Substitutions in a nanobody against a winged helix-turn-helix protein

The target was a winged helix-turn-helix domain-containing protein from Paraburkholderia.

Target sequence: MRATRTQLAGYDSMTGAKRCTQKQMILNLFYSPHMTLTRQEIADRTNLRLSSVCGRVRELIDGEALKVRGTQKCAATGVHNETLGLPAEVAA

Starting nanobody, numbered sequentially rather than by an antibody scheme: QLQLVESGGGLVQAGGSLRLSCTASGFGFYMGWFRQGPGKEREFVASILVIVDHAYYADSVKGRFTISRDNAKNTLYLQMNSLKSEDTAVYYCAALDPDGDIYVRSPSSYNYWGKGTRVTVSS

Here is the predicted structure of the unmutated complex.
């Protein structure tokens, strides 16, 4: 589950692979148009620091690549956290 | 680096359909279509987040246009149905390589552009 530390830091890989920015790592998590994740869930899956996820998510929302889809109660803390997802497609 | 070539433009009657193609030497992180009408600035039409094929549409084309791609052929498509005179424009294929800001609907975020293909919708 753990990404390499060079990928997590927004590192430009010189191994012949294309660069994988933190924004790419986050967007790659959204496999389905219905999928939603909280910032903490994004951090857990990418192995990025939560502070980095918060910054990148703000930027992605500003660019309309992601949007807030709702909220969800954290079972551990009872706190309601925003859930993020890809913007909704045209409804059928 | 990426080379993009649009085709499929032409003259079509209002209410008609047209399918645009964009042959690419490779795909960016987003692939999109923009258009520029007479006397207007280039405006967003549609884009696709390539890894999951998630589509983004301008409000003015939702329900009428469909963006898609064929990974095996490195080809991006725009199916345009129920065409209106206001759809008349030069249509551009574009690719976003994510070295900078990601503003999906902004031309400034797209790094690579085709030469465009003209679509004329007659009344």
């Amino acid at each position: 589950m753990r990404a390499t530390r060079t990928q997590l830091a927004g590192y430009d890989s010189m191994t012949g692979a294309k660069r994988c920015t933190q924004k790419q790592m986050i967007l790659n998590l959204f496999y389905s148009p219905h999928m939603t994740l909280t910032r903490q869930e994004i951090a857990d899956r990418t192995n990025l620091r939560l502070s980095s996820v918060c910054g990148r998510v703000r930027e992605l929302i500003d660019g309309e690549a992601l949007k807030v889809r709702g909220t969800q109660k954290c079972a551990a803390t009872g706190v309601h956290n925003e859930t993020l997802g890809l913007p909704a497609e045209v409804a059928a | 680096q990426l080379q993009l070539v649009e085709s499929g433009g032409g003259l079509v009657q209002a209410g008609g359909s047209l399918r645009l193609s964009c042959t690419a030497s490779g795909f960016g992180f987003y692939m999109g279509w923009f258009r520029q009408g007479p006397g207007k600035e280039r405006e967003f039409v549609a884009s696709i987040l390539v890894i999951v094929d998630h589509a983004y549409y301008a409000d003015s084309v939702k329900g009428r246009f469909t963006i898609s791609r064929d990974n095996a052929k490195n080809t991006l498509y725009l199916q345009m149905n129920s065409l209106k005179s206001e759809d008349t424009a030069v249509y551009y294929c574009a690719a976003l390589d994510p070295d900078g800001d990601i503003y999906v609907r902004s031309p400034s975020s797209y790094n690579y552009w085709g030469k465009g293909t003209r679509v004329t919708v007659s009344s």

All structures and outcomes described here were computed, not measured.

Step 1 modified the binder through V104T, and its predicted affinity fell sharply. The binder's Val104 had rested against target Ala65 and shared a backbone-to-backbone hydrogen bond with target Gly63. With threonine, the binder could not be placed reliably. Threonine has nearly the shape of valine but swaps a methyl for a hydroxyl, which suggests that this spot tolerates polarity poorly. The starting design remained the reference, the best design so far and the basis for the next step.

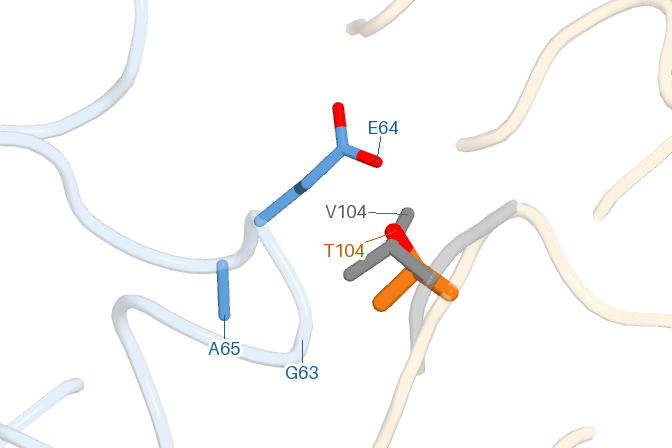
V104T near target Gly63, Glu64 and Ala65, with the variant laid onto the earlier pose, the old side chain in gray, the new one in orange and target residues in blue. Dashes in these pictures mark polar contacts in a single prediction; the description keeps to bonds found in a majority of the models.

Step 2 tried H54I, and the reference was predicted to remain the better binder. The binder's His54 had lain against target Leu86 and Glu89 and hydrogen-bonded to the backbone of Pro87. An isoleucine side chain cannot make that bond, which may be why the variant had no dependable binding position. His54 stayed.

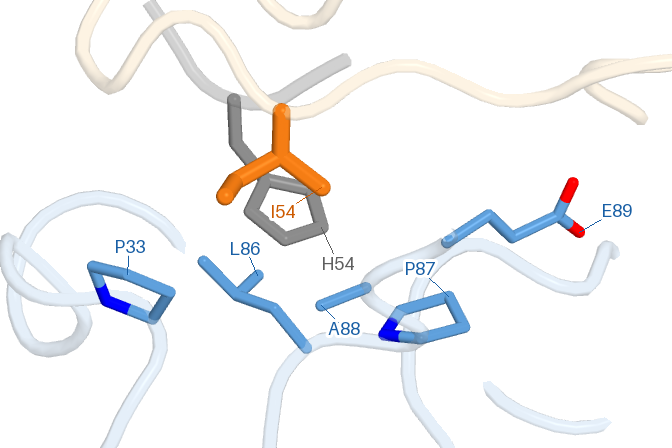
H54I beside target Leu86, Pro87 and Glu89.

In step 3, modeling suggested that, upon D99G, the binder retained its affinity. Its Asp99 had only grazed target Arg19, and glycine made no lasting contact. Although the binder shifted on the target, the aspartate seemed to have contributed little. The substitution was not adopted.

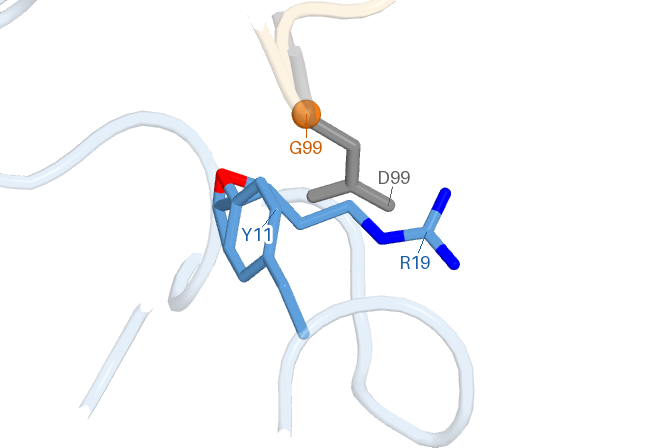
D99G with target Tyr11 and Arg19, the old binder laid onto the new pose.

According to the prediction in step 4, I51R made the binder better at holding the target. Its Ile51 had touched target Asn28. Arginine kept that contact, hydrogen-bonded to the Asn28 backbone and reached target Tyr31. The binder shifted, losing the contact of its Tyr30 with target Leu27 and the hydrogen bond from its Tyr56 to the backbone of target Ala65. Arginine's reach and polar tip apparently outweighed those losses, and this variant became the reference.

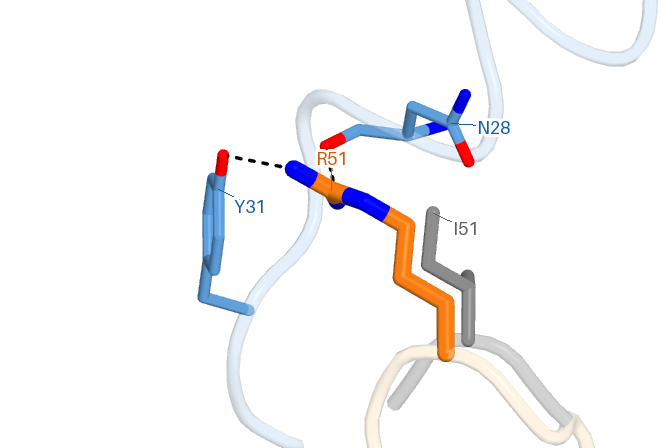
I51R beside target Asn28 and Tyr31.

Applied together in step 5, Y30M, D99E, D101E and I102E were predicted to be highly detrimental to binding. No credible complex emerged. In the reference, binder Asp101 formed a salt bridge with target Lys23 and binder Ile102 sat against target Lys23 and Leu60, while the other two positions made little contact. Putting a charge beside that leucine could have been costly, but no single substitution can be blamed. All were discarded.

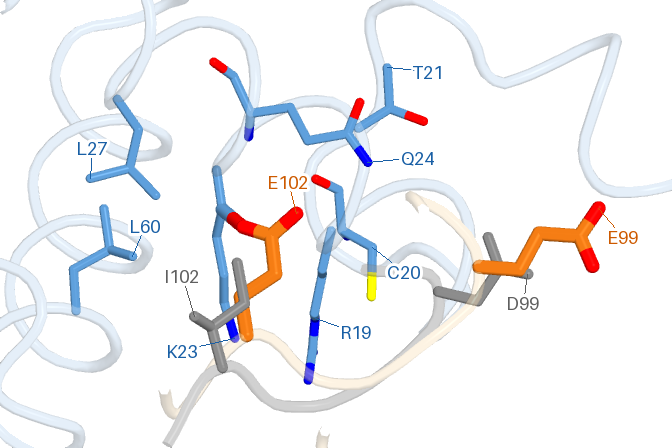
I102E and D99E, with target residues including Arg19, Lys23 and Leu60.

Step 6 altered the binder through D101L, and its modeled affinity fell. The salt bridge to target Lys23 gave way to a glancing contact from leucine. Binder Lys62 gained a contact with target Val90, but this probably did not repay the lost charge pairing. Asp101 was kept.

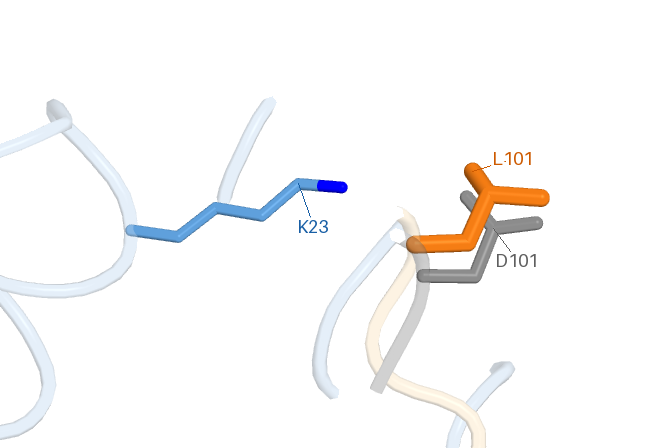
D101L beside target Lys23.

With V52S in step 7, the reference was predicted to be matched as a binder. Serine lay against target Tyr31 as valine had, so this contact did not seem to need a branched, nonpolar side chain. Binder Tyr30 regained target Leu27, and binder Tyr56 its hydrogen bond to target Ala65, without a clear net benefit. The reference stood.

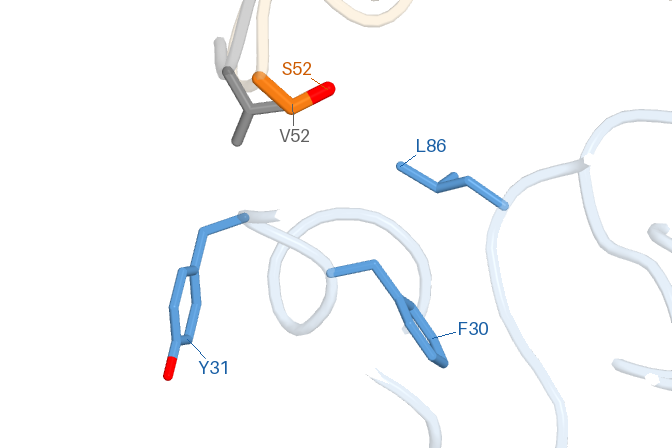
V52S with target Phe30, Tyr31 and Leu86.

Modeling in step 8 suggested that, upon R51N, the binder lost affinity. Asparagine hydrogen-bonded to target Asn28, but lacked arginine's bond to that residue's backbone and its packing against target Asn28 and Tyr31. The binder shifted, and its Tyr30 and Tyr56 recovered the contacts lost in step 4. The shorter side chain probably covered too little of this patch, and Arg51 stayed.

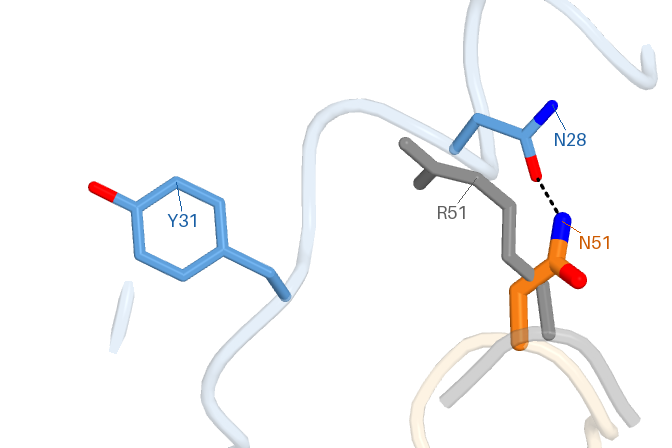
R51N beside target Asn28 and Tyr31.

According to the prediction in step 9, Y56H made the binder no better or worse at holding the target. Histidine rested on target Pro87 just as tyrosine had, suggesting that either flat ring could cover the proline. Tyr56 was retained.

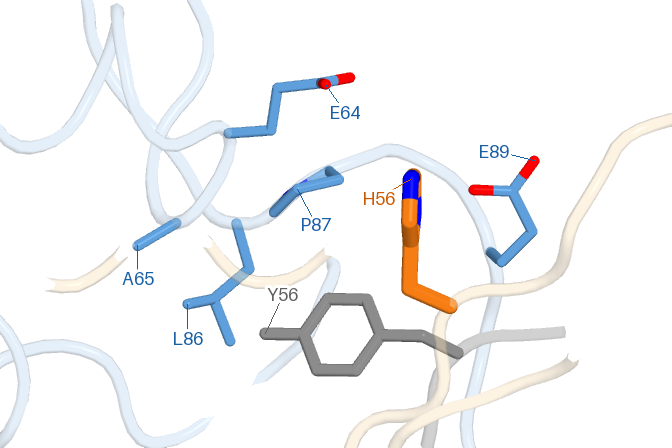
Y56H with target residues including Ala65 and Pro87.

Applied in step 10, F29D was predicted to be detrimental to binding. The binder's Phe29 had covered Gln24 and Leu27 on a target helix, whereas aspartate only brushed Gln24. Binder His54 also lost contact with target Leu86. A small, charged group was probably a poor replacement for a ring lying on a leucine, and the variant was set aside.

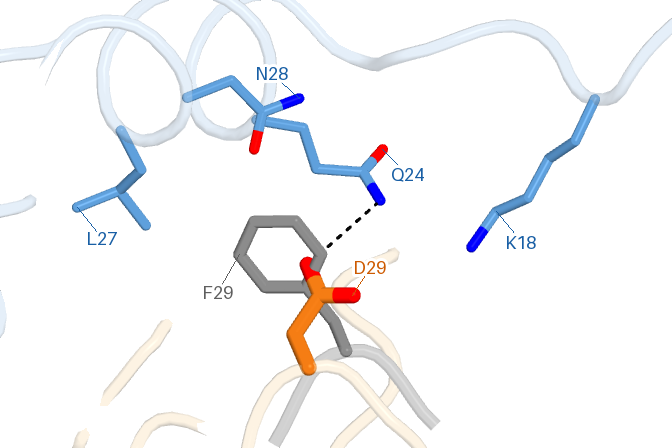
F29D with target Lys18, Gln24, Leu27 and Asn28.

Step 11 changed the binder through Y30F, and its predicted affinity rose. Its Tyr30 had only skimmed target Leu27 and Ala65, but phenylalanine settled against Leu27. Binder Tyr56 also regained both its packing on target Ala65 and its hydrogen bond to that backbone. Removing the hydroxyl may have let the ring fit this nonpolar patch more closely. The new reference carried I51R and Y30F.

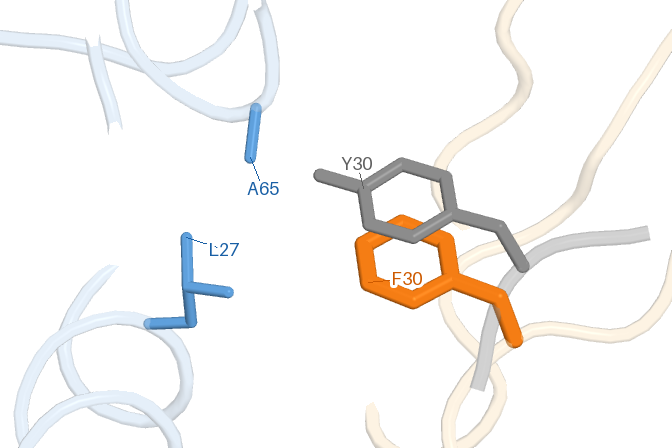
Y30F beside target Leu27 and Ala65.

When P98M went ahead in step 12, the variant was expected to bind about as well as the reference. The binder's Pro98 had touched target Gln24, and methionine reached Lys23 too, while binder Asp97 formed a salt bridge with target Lys18. The added contacts do not explain the unchanged outcome. The substitution was not carried forward.

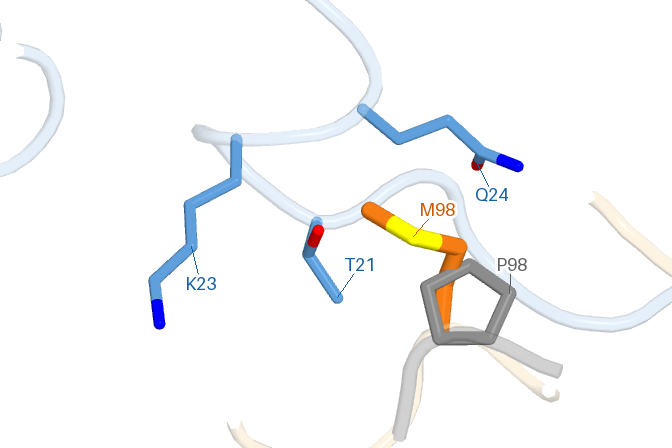
P98M with target Thr21, Lys23 and Gln24, the old binder laid onto the new pose.

In step 13, modeling suggested that, upon F29Y, the binder gained affinity. Tyrosine preserved the ring's contacts with target Gln24 and Leu27 and added a hydrogen bond to Asn28, the likely source of the gain. A hydroxyl had seemed a burden at binder position 30, but here it had a polar partner within reach. F29Y joined the reference.

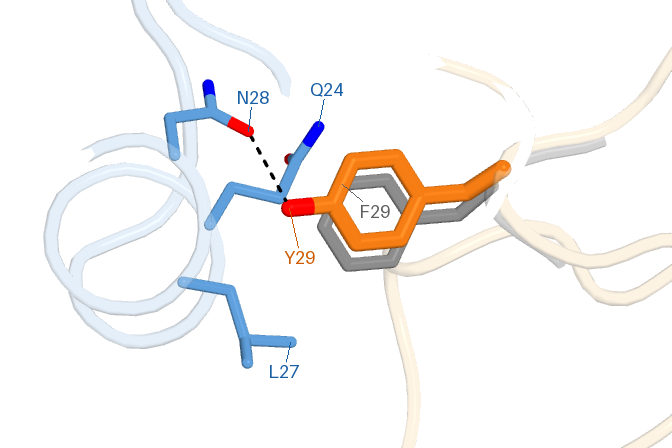
F29Y beside target Gln24, Leu27 and Asn28.

According to the prediction in step 14, L49I, R51I, A55P and P98G together made the binder better at holding the target. Binder Leu49 had grazed target Leu86, whereas Ile49 pressed against target Leu27. Binder position 55, previously without a stable contact, now lightly touched target Glu89. In exchange, binder Ile51 gave up arginine's hydrogen bond and only brushed target Asn28, and binder Gly98 traded proline's packing on target Gln24 for faint contacts with Thr21 and Gln24.

Elsewhere, binder Tyr29 gained a hydrogen bond to the backbone of target Gln24, and both it and binder Val52 closed in on target Asn28. These neighbors may have taken over arginine's role, although the gain cannot be assigned to any one substitution. All four entered the reference.

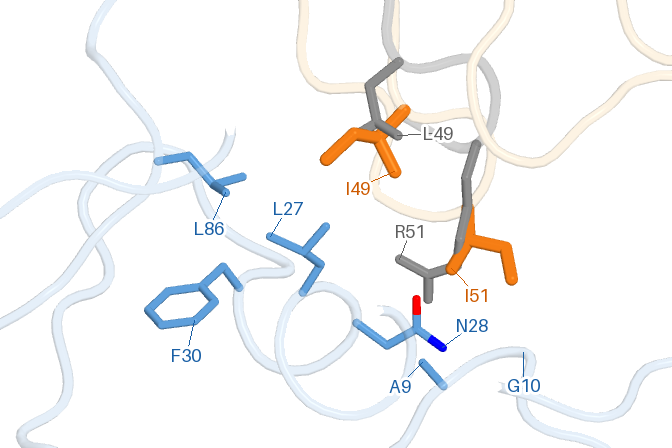
R51I and L49I, with target residues including Leu27, Asn28 and Leu86.

Applied together in step 15, P55E, Y56Q, G100D and R105K were predicted to be severely detrimental to binding. The variant had no reliable placement on the target. In the reference, binder Tyr56 engaged target Ala65 and Pro87 and binder Arg105 paired with target Glu64, while binder Pro55 and Gly100 just reached target Glu89 and Lys23, respectively. Losing the ring or bringing an acid near Glu89 might have hurt, but the effects were not separable. None was kept.

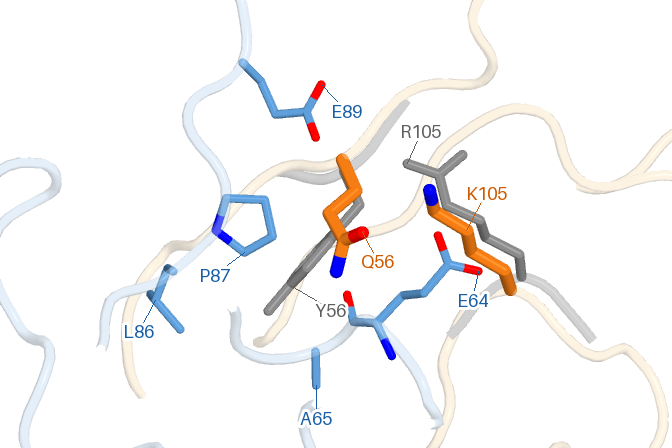
Y56Q and R105K near target Glu64, Ala65 and Pro87, the variant laid onto the earlier pose.

Step 16 modified the binder through Y29Q, and its computed affinity fell steeply. Glutamine still touched target Gln24, but lost tyrosine's packing on Leu27 and Asn28 and its hydrogen bonds to Asn28 and the Gln24 backbone. Binder Val52 also parted from target Phe30. A polar group without the ring appeared insufficient, and Tyr29 stayed.

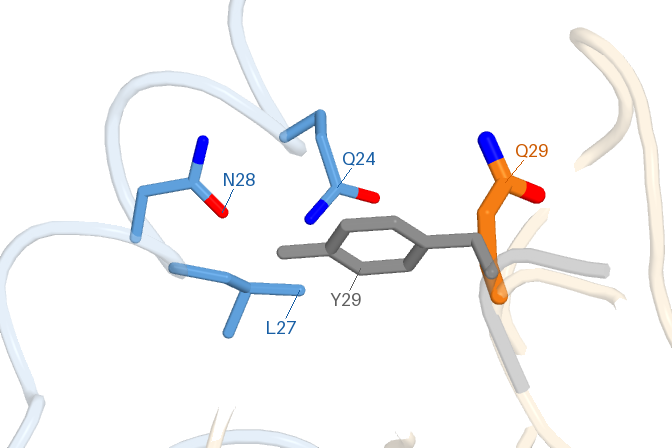
Y29Q beside target Gln24, Leu27 and Asn28.

With Y29M in step 17, the reference was predicted to be the better binder. Methionine likewise kept only the contact with target Gln24, and binder Lys62 lost a salt bridge to target Glu89. The penalty was smaller than for glutamine, perhaps because a nonpolar chain better suits the surroundings of target Leu27. The reference was unchanged.

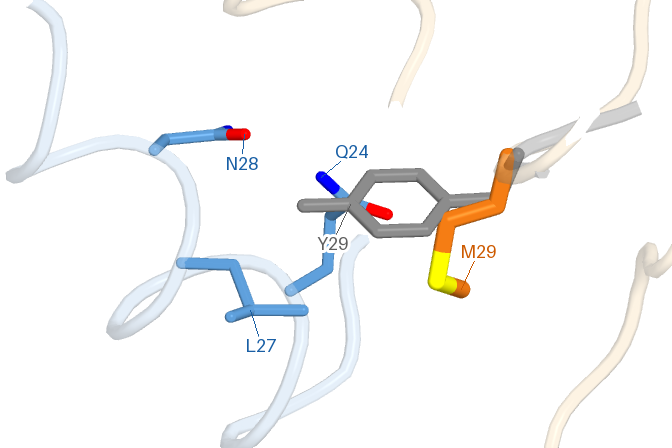
Y29M beside target Gln24, Leu27 and Asn28.

Modeling in step 18 suggested that, upon Y103I, the binder retained its affinity. Its Tyr103 had lain across target Asp62 and Gly63, while isoleucine met only Gly63, so the Asp62 contact seemed dispensable. The substitution was not adopted.

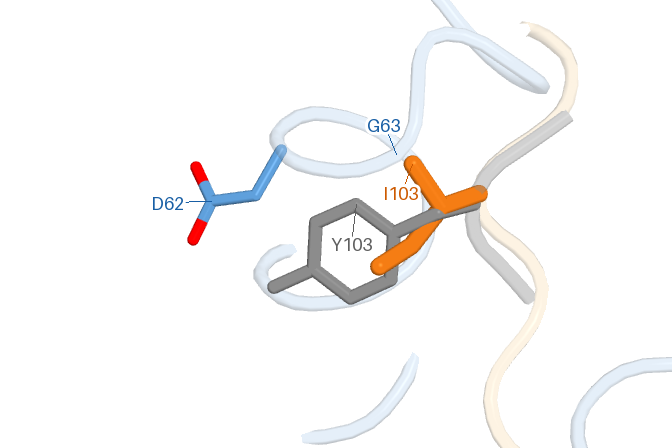
Y103I beside target Asp62 and Gly63.

The best design overall came from step 14. It had a confidently modeled interface and was predicted to bind far better than the start. It carried F29Y, Y30F, L49I, A55P and P98G, with position 51 back at isoleucine.

Final sequence: QLQLVESGGGLVQAGGSLRLSCTASGFGYFMGWFRQGPGKEREFVASIIVIVDHPYYADSVKGRFTISRDNAKNTLYLQMNSLKSEDTAVYYCAALDGDGDIYVRSPSSYNYWGKGTRVTVSS

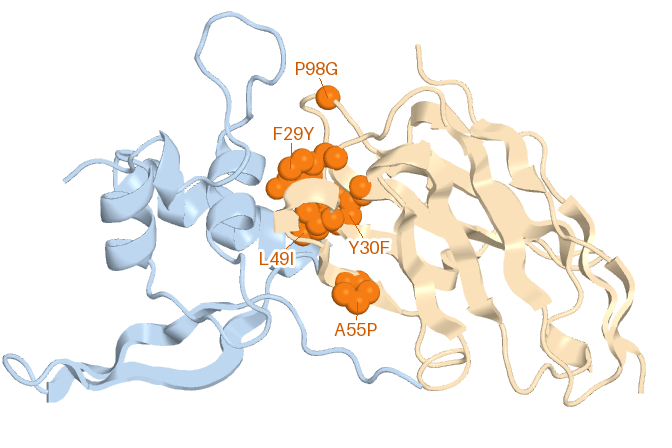
The whole final complex, with the target in pale blue, the binder in pale orange and side chains that differ from the start as orange spheres.

The predictions favor a binder that covers the target helix at Gln24, Leu27 and Asn28. At binder position 29, tyrosine supplied both a ring and hydrogen bonds, outdoing phenylalanine, while aspartate, glutamine and methionine were setbacks. Phenylalanine was preferred to tyrosine at binder position 30, and Ile49 joined it against target Leu27. Arginine helped at binder position 51 as a single substitution, though the best design managed without it.

Along the rest of the site, the predictions favor keeping the binder's nonpolar Val104 beside target Gly63 and Ala65, and its hydrogen-bonding His54 beside target Pro87. Binder Asp101 was preferred to leucine, although its salt bridge was not among the final contacts. The final interface also used a ring at binder position 56 on target Pro87, binder Ile102 on target Lys23 and Leu60, and salt bridges from binder Arg105 and Lys62 to target Glu64 and Glu89, respectively, though the need for each was not isolated. Binder positions 52, 98, 99 and 103 tolerated the single substitutions tried. The changes to avoid, by these predictions, are removing the ring at 29, adding polarity at 104, and replacing the polar side chains at 54 or 101 with purely nonpolar ones.